# Reading a Nanobody's Grip on a Cupin Domain, One Replacement at a Time

## The target and its surface

The target is a cupin type-2 domain-containing protein from Nitrososphaerota, and the sequence here may be only one domain of it. Cupins are known for their compact β-barrel fold.

Target sequence: MSGRGESCYTWVNIPMEEIRPDFSRKVVHGENMTFSMIFFKKGARVDLHRHANEQMSHVLSGAVKFITREGKEYTVSQGMLMHFPPNVEHGALALEDSVIIEVFSPPREDWKMGTDHYLRK

The binder is a nanobody, a single antibody domain that meets its target mainly through three loops, CDR1, CDR2 and CDR3. Its residues are numbered sequentially along the chain.

Starting binder: QVQLVESGGGLVQAGGSLRLSCAASGFTFSERIMWWYRQAPGKEREWVAAIFPDDGSTWYADSVKGRFTISRDNAKNTVYLQMNSLKPEDTAVYYCNVSIEERPGDPDQYWGQGTQVTVSA

Modelled complex:
């Protein structure tokens, strides 16, 4: 019997998309979520922004400073996870070369369409 | 112990300028994002500007962009806010702020006492 739409992925086989010289990603979109692996070089920065997607950011290696609009700065390193509820304004600074799993719900429609201009600057 | 001391506030006519200073001590200033916030009577405290330690990149709230300039002097442990083209709506107590983690993932914010800026019509 064929499967029911289930899929098994290997990160090595997922295409790397270079967003900027210091920021690349590998992305899998499901029906209700986006599951991604983010590659930051030390010093890479994401400006304060917001989105309706709830976000979980799990640092596999390295260290990232997540920054909220209220000025709180969270150093998130290997084995730690940062949670952003929907519409919470946040930014990031890579303190080291870092690999992060980022999961979003609902799916990142702006990523599917290439309209995520704030990440490409 | 962390100390932040704001100065440079005052009464100014609309269209005028002021320069605020925040003298900092008790932490490694050159490694921290420094923030300015303001709070008008009866309103919630709001973010105004931030300056990053590494490359001196800056963030501004939309309401002040193009009129205010944040800068820092790491040799003097001081952050500045140059405020030009002031409007009555800029009337507020201005605070500087720093976020410091005692442990990873557990940031505390430190505030100065604030300096009053009053812009008359």
């Amino acid at each position: 019997m064929s499967g029911r739409g289930e899929s098994c992925y290997t990160w090595v086989n997922i295409p790397m998309e270079e967003i900027r010289p210091d920021f690349s990603r590998k992305v899998v979109h499901g029906e209700n979520m986006t599951f991604s692996m983010i590659f930051f070089k030390k010093g890479a920065r994401v400006d304060l922004h917001r989105h309706a997607n709830e976000q979980m950011s799990h640092v596999l290696s390295g260290a990232v400073k997540f920054i909220t609009r209220e000025g709180k700065e969270y150093t998130v390193s290997q084995g730690m996870l940062m949670h952003f509820p929907p519409n919470v304004e946040h930014g990031a600074l890579a303190l080291e070369d870092s690999v992060i799993i980022e999961v979003f719900s609902p799916p990142r429609e702006d990523w599917k369409m290439g309209t995520d201009h704030y990440l490409r600057k | 112990q962390v100390q932040l001391v704001e100065s440079g506030g005052g009464l100014v006519q609309a269209g005028g300028s002021l320069r605020l200073s925040c003298a900092a001590s008790g932490f490694t200033f050159s490694e921290r994002i420094m923030w300015w916030y303001r709070q008008a009577p009866g309103k919630e405290r709001e973010w105004v500007a931030a300056i990053f330690p590494d490359d001196g990149s800056t963030w501004y709230a939309d309401s002040v962009k193009g009129r205010f300039t944040i800068s820092r002097d790491n040799a003097k442990n001081t952050v500045y806010l140059q405020m030009n083209s002031l409007k009555p709506e800029d009337t507020a107590v201005y605070y500087c702020n720093v976020s410091i983690e005692e442990r990873p993932g557990d940031p505390d914010q430190y505030w100065g006492q604030g300096t009053q800026v009053t812009v008359s019509a």

The site is mostly β-strand, with short loop stretches at D47–L48 and R69–E70. It is a mixed surface: I67, L48, M80 and L93 are greasy, while R45, D47, K72 and E73 are charged. Everything below is computed, structures and outcomes alike, so each result is a predicted shift in binding that nobody has measured. Each trial is compared with the best design so far, the baseline.

## CDR1 and CDR2 over I67

Trial 1 combines W35Y, F52W and S99H. In the baseline, W35 (CDR1) lies against the target's L48, I67 and G71. F52 (CDR2) covers R45, I67 and L93. S99 (CDR3) sits by K72 and E73, its side chain hydrogen-bonding to the backbone of E73. There is reason to expect that this trio makes binding to the target much weaker. The model finds no placement it trusts, so the new contacts can't be read. All three replacements change side-chain size at close-packed spots, which may be the trouble. The baseline stays.

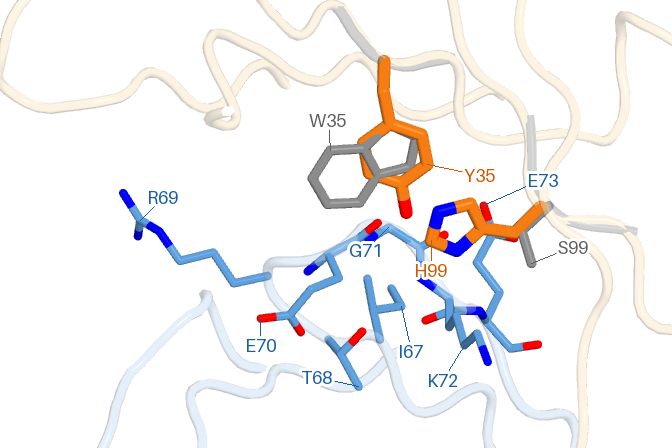
W35Y and S99H laid onto the earlier design's pose, with the old side chains in gray, the new ones in orange and target residues including I67, G71, K72 and E73 in blue. Throughout, dashed lines are the polar contacts of just the one model drawn; the description keeps to bonds found in a majority of the models.

Trial 2 pairs F52Y with S99T, at two of the same positions: F52 over R45, I67 and L93, and S99 beside K72 and E73. For this variant, the interface with the target is predicted to bind far worse, and again no reliable pose emerges. Tyrosine keeps the ring but adds a polar hydroxyl, perhaps unwelcome beside I67 and L93. The baseline is unchanged.

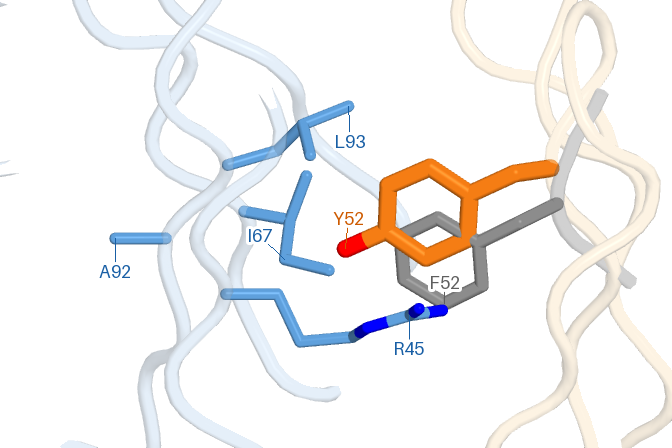
Close-up of F52Y with target residues R45, I67, A92 and L93.

Trial 3 brings W35N, F52A and W59F. W35 and F52 have the contacts already described; W59 (CDR2) packs on D47, L48 and I67 and hydrogen-bonds to D47. In this variant, the predicted interaction with the target is severely weakened, with no dependable placement to examine. A likely reason is lost bulk, since all three new side chains are smaller. The baseline carries on as it was.

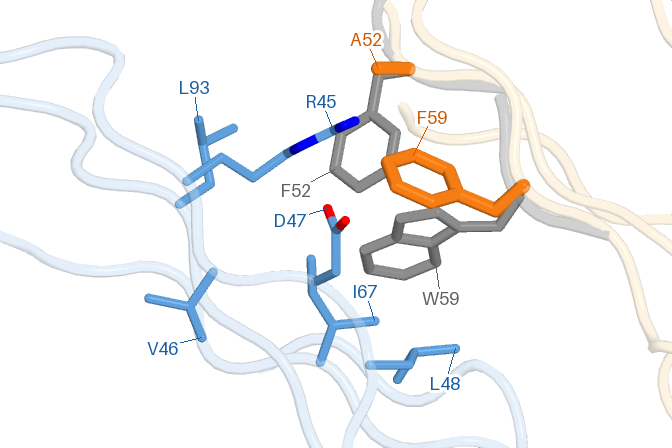
W59F and F52A laid onto the earlier design's pose, near target residues R45, D47, L48, I67 and L93.

Trial 4 joins I33N to F52I. I33 (CDR1) packs on I67 and E73, while F52 holds its usual place over R45, I67 and L93. It is binding to the target that is assessed here, and the variant is predicted to bind far less strongly than the baseline. The pose is too uncertain to show what replaces the old contacts. Asparagine puts a polar group where a greasy one met I67, which plausibly hurts. Neither replacement is kept.

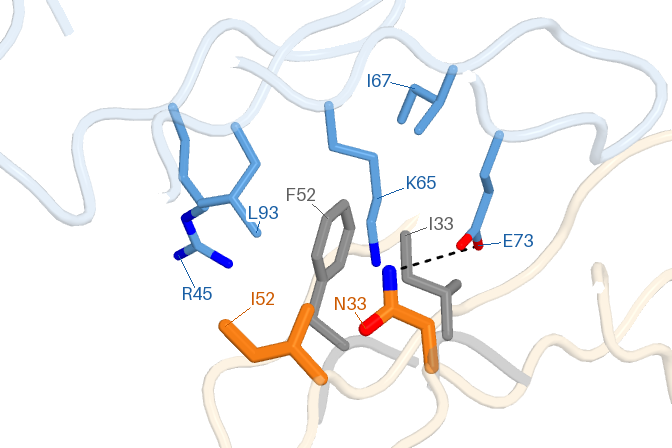
Close-up of I33N and F52I with target residues R45, K65, I67, E73 and L93.

## CDR3 along K72 to T75

Trial 5 makes three modest-looking changes: I33V, S57T and E101D. I33 touches I67 and E73, and S57 (CDR2) hydrogen-bonds to R45. E101 (CDR3) packs on Y74 and T75 and hydrogen-bonds to T75, both to its backbone and to its side chain. Shown here is a binder carrying all three, which is predicted to underperform the baseline by a wide margin. No clear pose survives. Aspartate keeps the negative charge but is shorter than glutamate, so it may not reach T75 as well. The baseline holds.

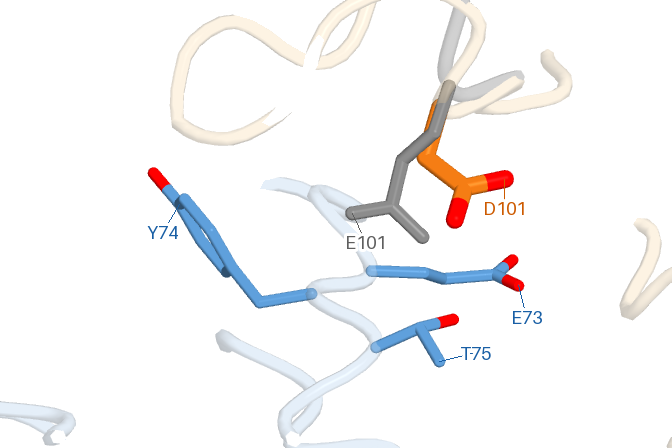
E101D laid onto the earlier design's pose, with target residues E73, Y74 and T75.

Trial 6 consists of I33Q, G105L and P107F. I33 packs on I67 and E73; G105 (CDR3) only grazes Y74, T75 and M80; P107 (CDR3) rests on K72, E73 and Y74. As for this set, the binder ends up with much worse predicted binding, and its new contacts can't be resolved. Leucine and phenylalanine are both bulkier than what they replace, so crowding in CDR3 is a fair guess. The baseline remains.

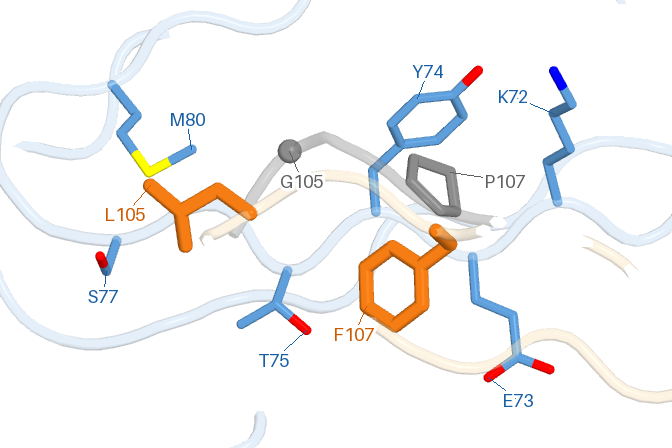
P107F and G105L laid onto the earlier design's pose, near target residues K72, E73, Y74, T75 and M80.

Trial 7 puts F52Y together with Q109R. F52 is again the residue over R45, I67 and L93. Q109 (CDR3) packs on K72, and its side chain hydrogen-bonds to the backbone of E70. There is reason to expect that this pair makes binding much weaker; the model can't place it with confidence. Arginine brings a positive charge close to the target's positive K72, a probable source of repulsion. The pair is dropped.

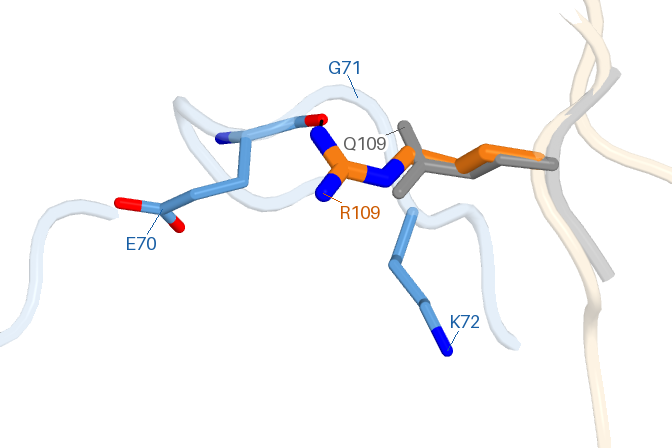
Close-up of Q109R with target residues E70, G71 and K72.

Trial 8 pairs E102K with Q109L. E102 (CDR3) has no lasting contact with the target, while Q109 packs on K72 and bonds to the backbone of E70. For this variant, the interface with the target is predicted to bind better. L109 gives up the hydrogen bond and packs on G71 and K72 instead, while K102 still touches nothing steadily. Leucine's greasy side chain may suit this packing, but the two changes arrived together and the gain can't be divided between them. Both carry forward into the new baseline.

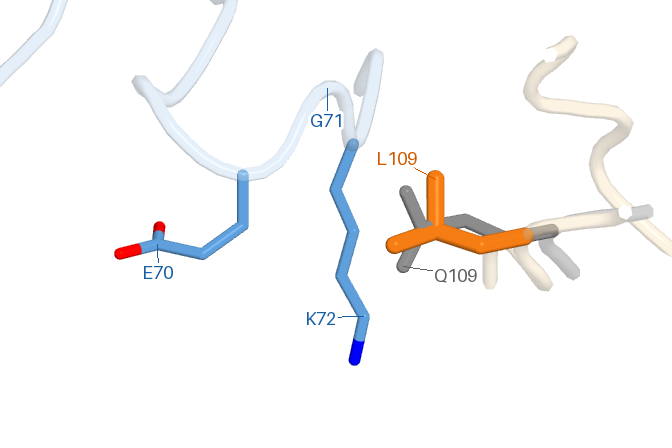
Close-up of Q109L with target residues E70, G71 and K72.

## The R45 and D47 corner

Trial 9 introduces R32H (CDR1), S57Y (CDR2) and D108T (CDR3). In the current baseline, R32 and D108 make no steady contact with the target, and S57 only brushes R45. In this variant, the predicted interaction with the target is strengthened. Y57 now packs on R45 and D47 and hydrogen-bonds to D47, although W35 loses its packing on L48. Tyrosine's larger, partly polar ring probably explains the added contacts, but H32 and T108 still touch nothing steadily, and their share is unknown. All three replacements join the baseline.

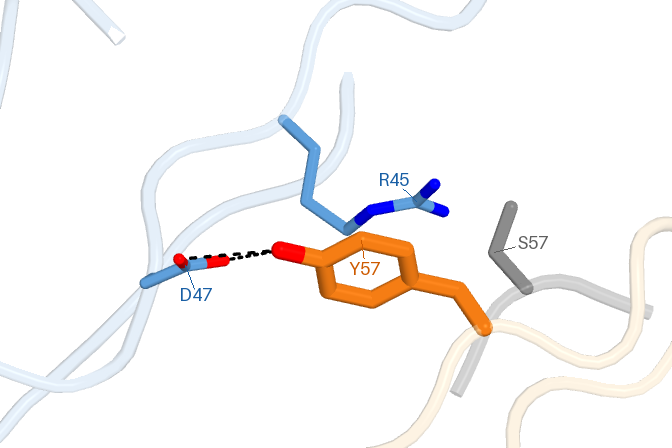
Close-up of S57Y with target residues R45 and D47.

## The centre and its neighbours

Trial 10 combines I33R, W35Y and E101F. I33 now packs on E73 alone; W35 packs on I67 and G71 and hydrogen-bonds to E73; E101 keeps its packing on Y74 and T75 and its hydrogen bonds to T75. It is binding to the target that is assessed, and this variant is predicted to bind far less strongly than the baseline. No trustworthy pose appears. Phenylalanine can't replace the hydrogen bonds of E101's acidic side chain, which may be part of the cost. The baseline stands.

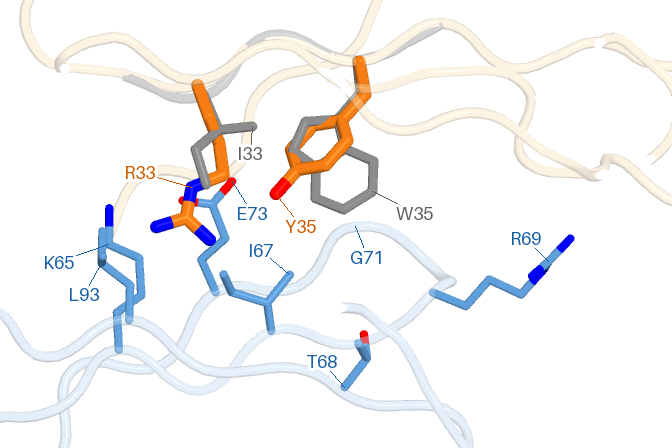
I33R and W35Y laid onto the earlier design's pose, with target residues including K65, I67, G71 and E73.

Trial 11 carries F52S, W59F and P107R. F52 covers R45, I67 and L93; W59 packs on D47, L48 and I67 and hydrogen-bonds to D47; P107 lies on K72, E73 and Y74. This binder is predicted to fall far short of the baseline, and its contacts are left unresolved. Serine is small and polar, so it probably leaves I67 and L93 poorly covered. None of the three is adopted.

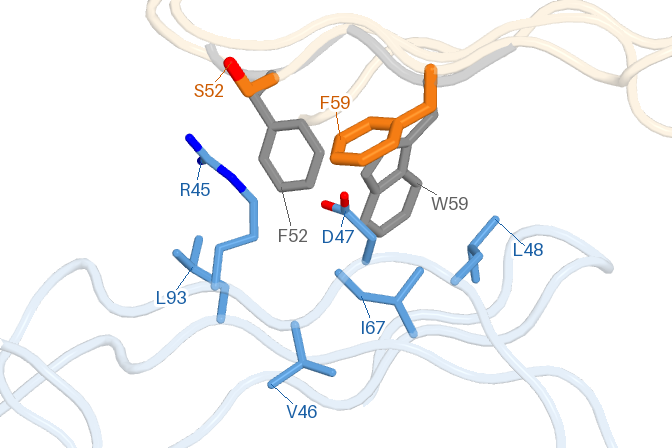
W59F and F52S laid onto the earlier design's pose, near target residues R45, D47, L48, I67 and L93.

Trial 12 sets F52W beside E101K and P107G. The residues replaced are the ring over I67, the acid bonded to T75 and the proline on K72, E73 and Y74. As for this combination, the binder ends up with much worse predicted binding and no settled pose. Lysine reverses the charge of E101, which could well disrupt its contacts with T75. The baseline is kept.

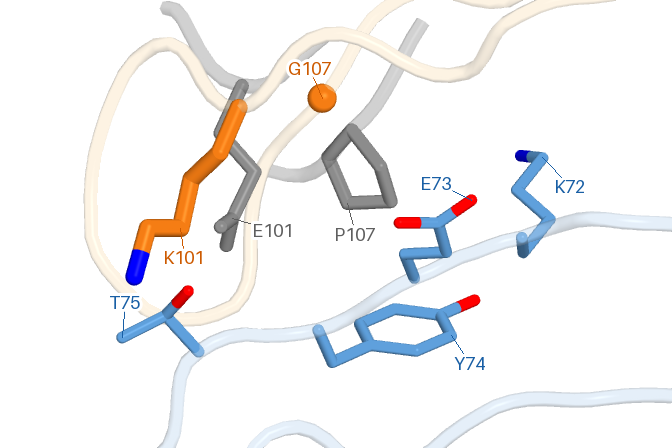
E101K and P107G laid onto the earlier design's pose, with target residues K72, E73, Y74 and T75.

Trial 13 contains F52L, N97E and S99E. F52 sits as before, N97 (CDR3) just grazes G71, and S99 packs on E73 while its side chain hydrogen-bonds to that residue's backbone. There is reason to expect that these replacements make binding much weaker, and once more the pose is unclear. A glutamate at 99 places negative charge near the target's negative E73, so repulsion is plausible. The baseline doesn't change.

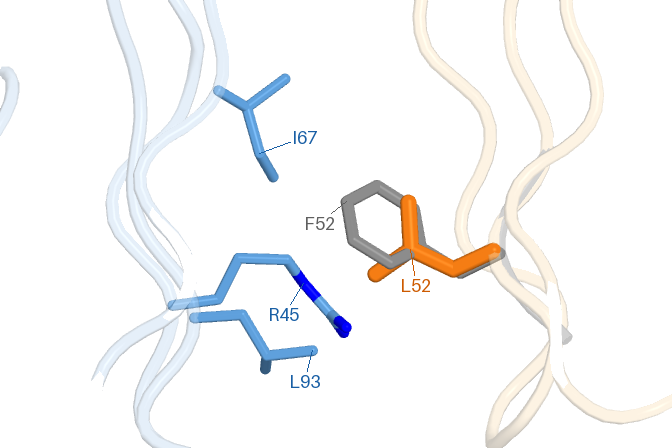
F52L laid onto the earlier design's pose, with target residues R45, I67 and L93.

## CDR2 and the tip of CDR3

Trial 14 pairs F52E with G105D. F52 packs on R45, I67 and L93; G105 now shares a backbone-to-backbone hydrogen bond with T75. For this variant, the interface is predicted to bind far worse. E52 does form a salt bridge with R45, but its packing on I67 and L93 is gone. D105 loses the bond to T75 and merely skims Y74 and M80. Elsewhere, W47 (framework) no longer packs on R69, and Y57 and W59 lose their hydrogen bonds to D47. One new charge pair apparently can't make up for so many losses. The baseline persists.

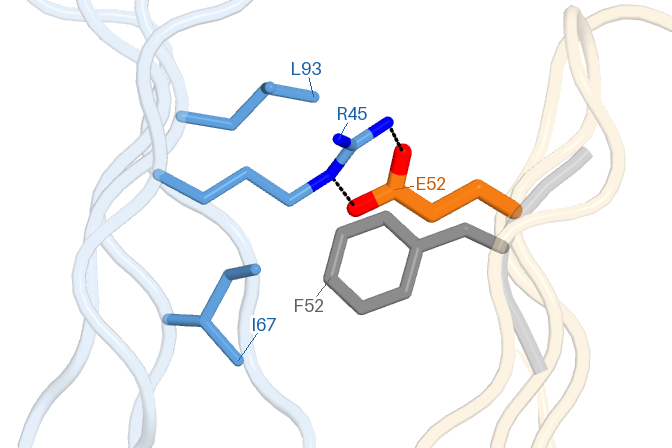
Close-up of F52E with target residues R45, I67 and L93.

Trial 15 joins Y57F to E101D. Y57 packs on R45 and D47 and hydrogen-bonds to D47; E101 packs on Y74 and T75 and bonds to T75's backbone and side chain. In this variant, the predicted interaction is greatly weakened. F57 keeps only R45, and D101 keeps only the hydrogen bond to T75's backbone. Phenylalanine lacks the hydroxyl, which accounts for the missing bond to D47, though the two replacements' effects can't be separated. Y57 and E101 stay in the baseline.

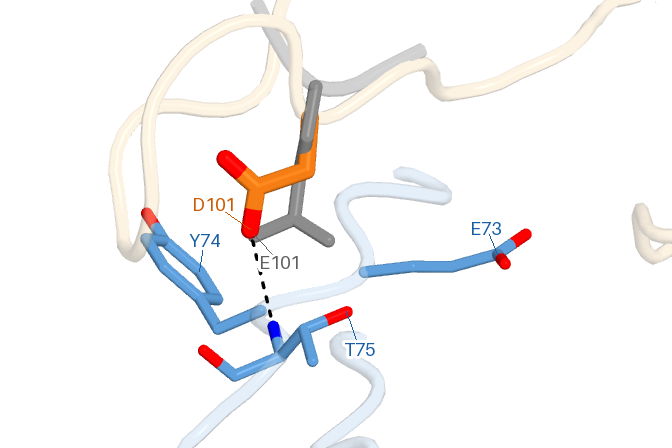
Close-up of E101D with target residues E73, Y74 and T75.

Trial 16 changes neighbours, P104G and G105P. P104 (CDR3) packs on M80, and G105 holds its backbone hydrogen bond with T75. This variant is predicted to bind far less strongly than the baseline. G104 touches nothing steadily, P105 loses the bond and only grazes Y74, and P107 no longer packs on E73. Glycine has no side chain to offer M80, a likely part of the loss. The original pair is retained.

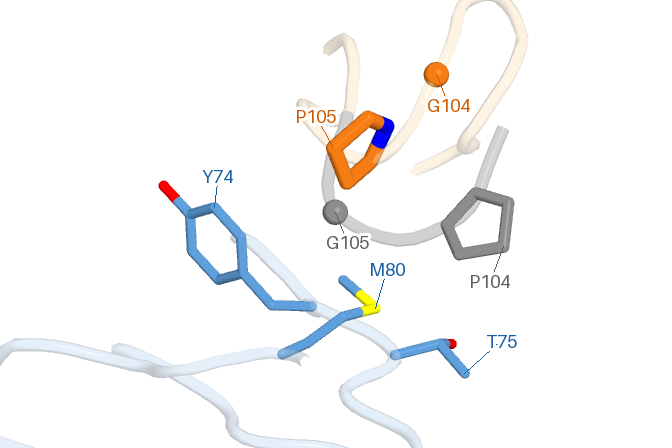
Close-up of G105P and P104G with target residues Y74, T75 and M80.

Trial 17 brings I33M, P107M and L109T. I33 packs on E73, P107 on K72, E73 and Y74, and L109 on G71 and K72. This binder is predicted to perform far below the baseline, without a pose clear enough to interpret. Threonine is smaller and more polar than leucine, so it may cover G71 and K72 less well. The baseline from trial 9 is therefore the overall best.

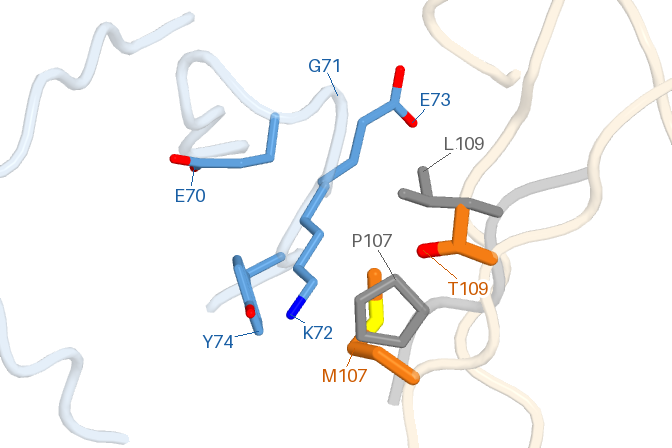
Close-up of P107M and L109T with target residues E70, G71, K72, E73 and Y74.

## The finished complex

The best design carries R32H, S57Y, E102K, D108T and Q109L, and its predicted binding is far stronger than the starting binder's.

Final binder: QVQLVESGGGLVQAGGSLRLSCAASGFTFSEHIMWWYRQAPGKEREWVAAIFPDDGYTWYADSVKGRFTISRDNAKNTVYLQMNSLKPEDTAVYYCNVSIEKRPGDPTLYWGQGTQVTVSA

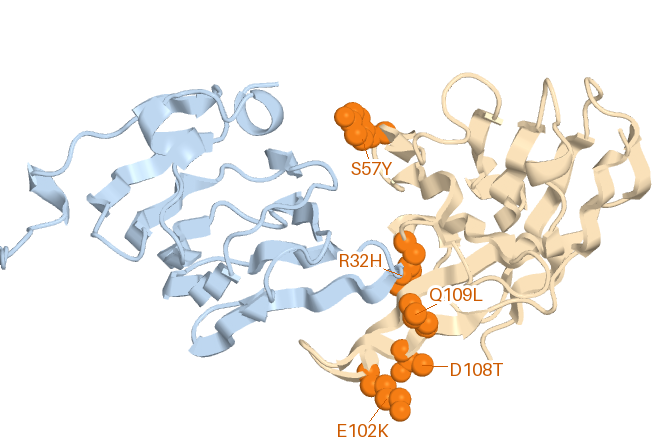
The whole final complex, with the target in pale blue, the binder in pale orange and the side chains that differ from the start as orange spheres.

## What this target wants from a binder

At the centre, the predictions favor phenylalanine at 52, over R45, I67 and L93. Larger, smaller, more polar and charged replacements all came with large losses, though always in company. Keeping I33, W35 and W59 is favored with the same caution.

At the R45 and D47 corner, tyrosine at 57 looks best: an aromatic ring that can also hydrogen-bond to D47. D55 adds a salt bridge with R45 in the final model, but was never varied.

Along CDR3, the predictions favor a small serine at 99, glutamate at 101 to engage T75, and prolines at 104 and 107. Glycine at 105 keeps its backbone bond to T75. Leucine at 109 suits the packing on G71 and K72. It seems wise to avoid added positive charge near K72, added negative charge near E73, and trading greasy contact over I67 for a single charge pair.

Because every trial changed several residues at once, these are leanings rather than proofs, and H32, K102 and T108 remain passengers whose contribution the contacts don't explain.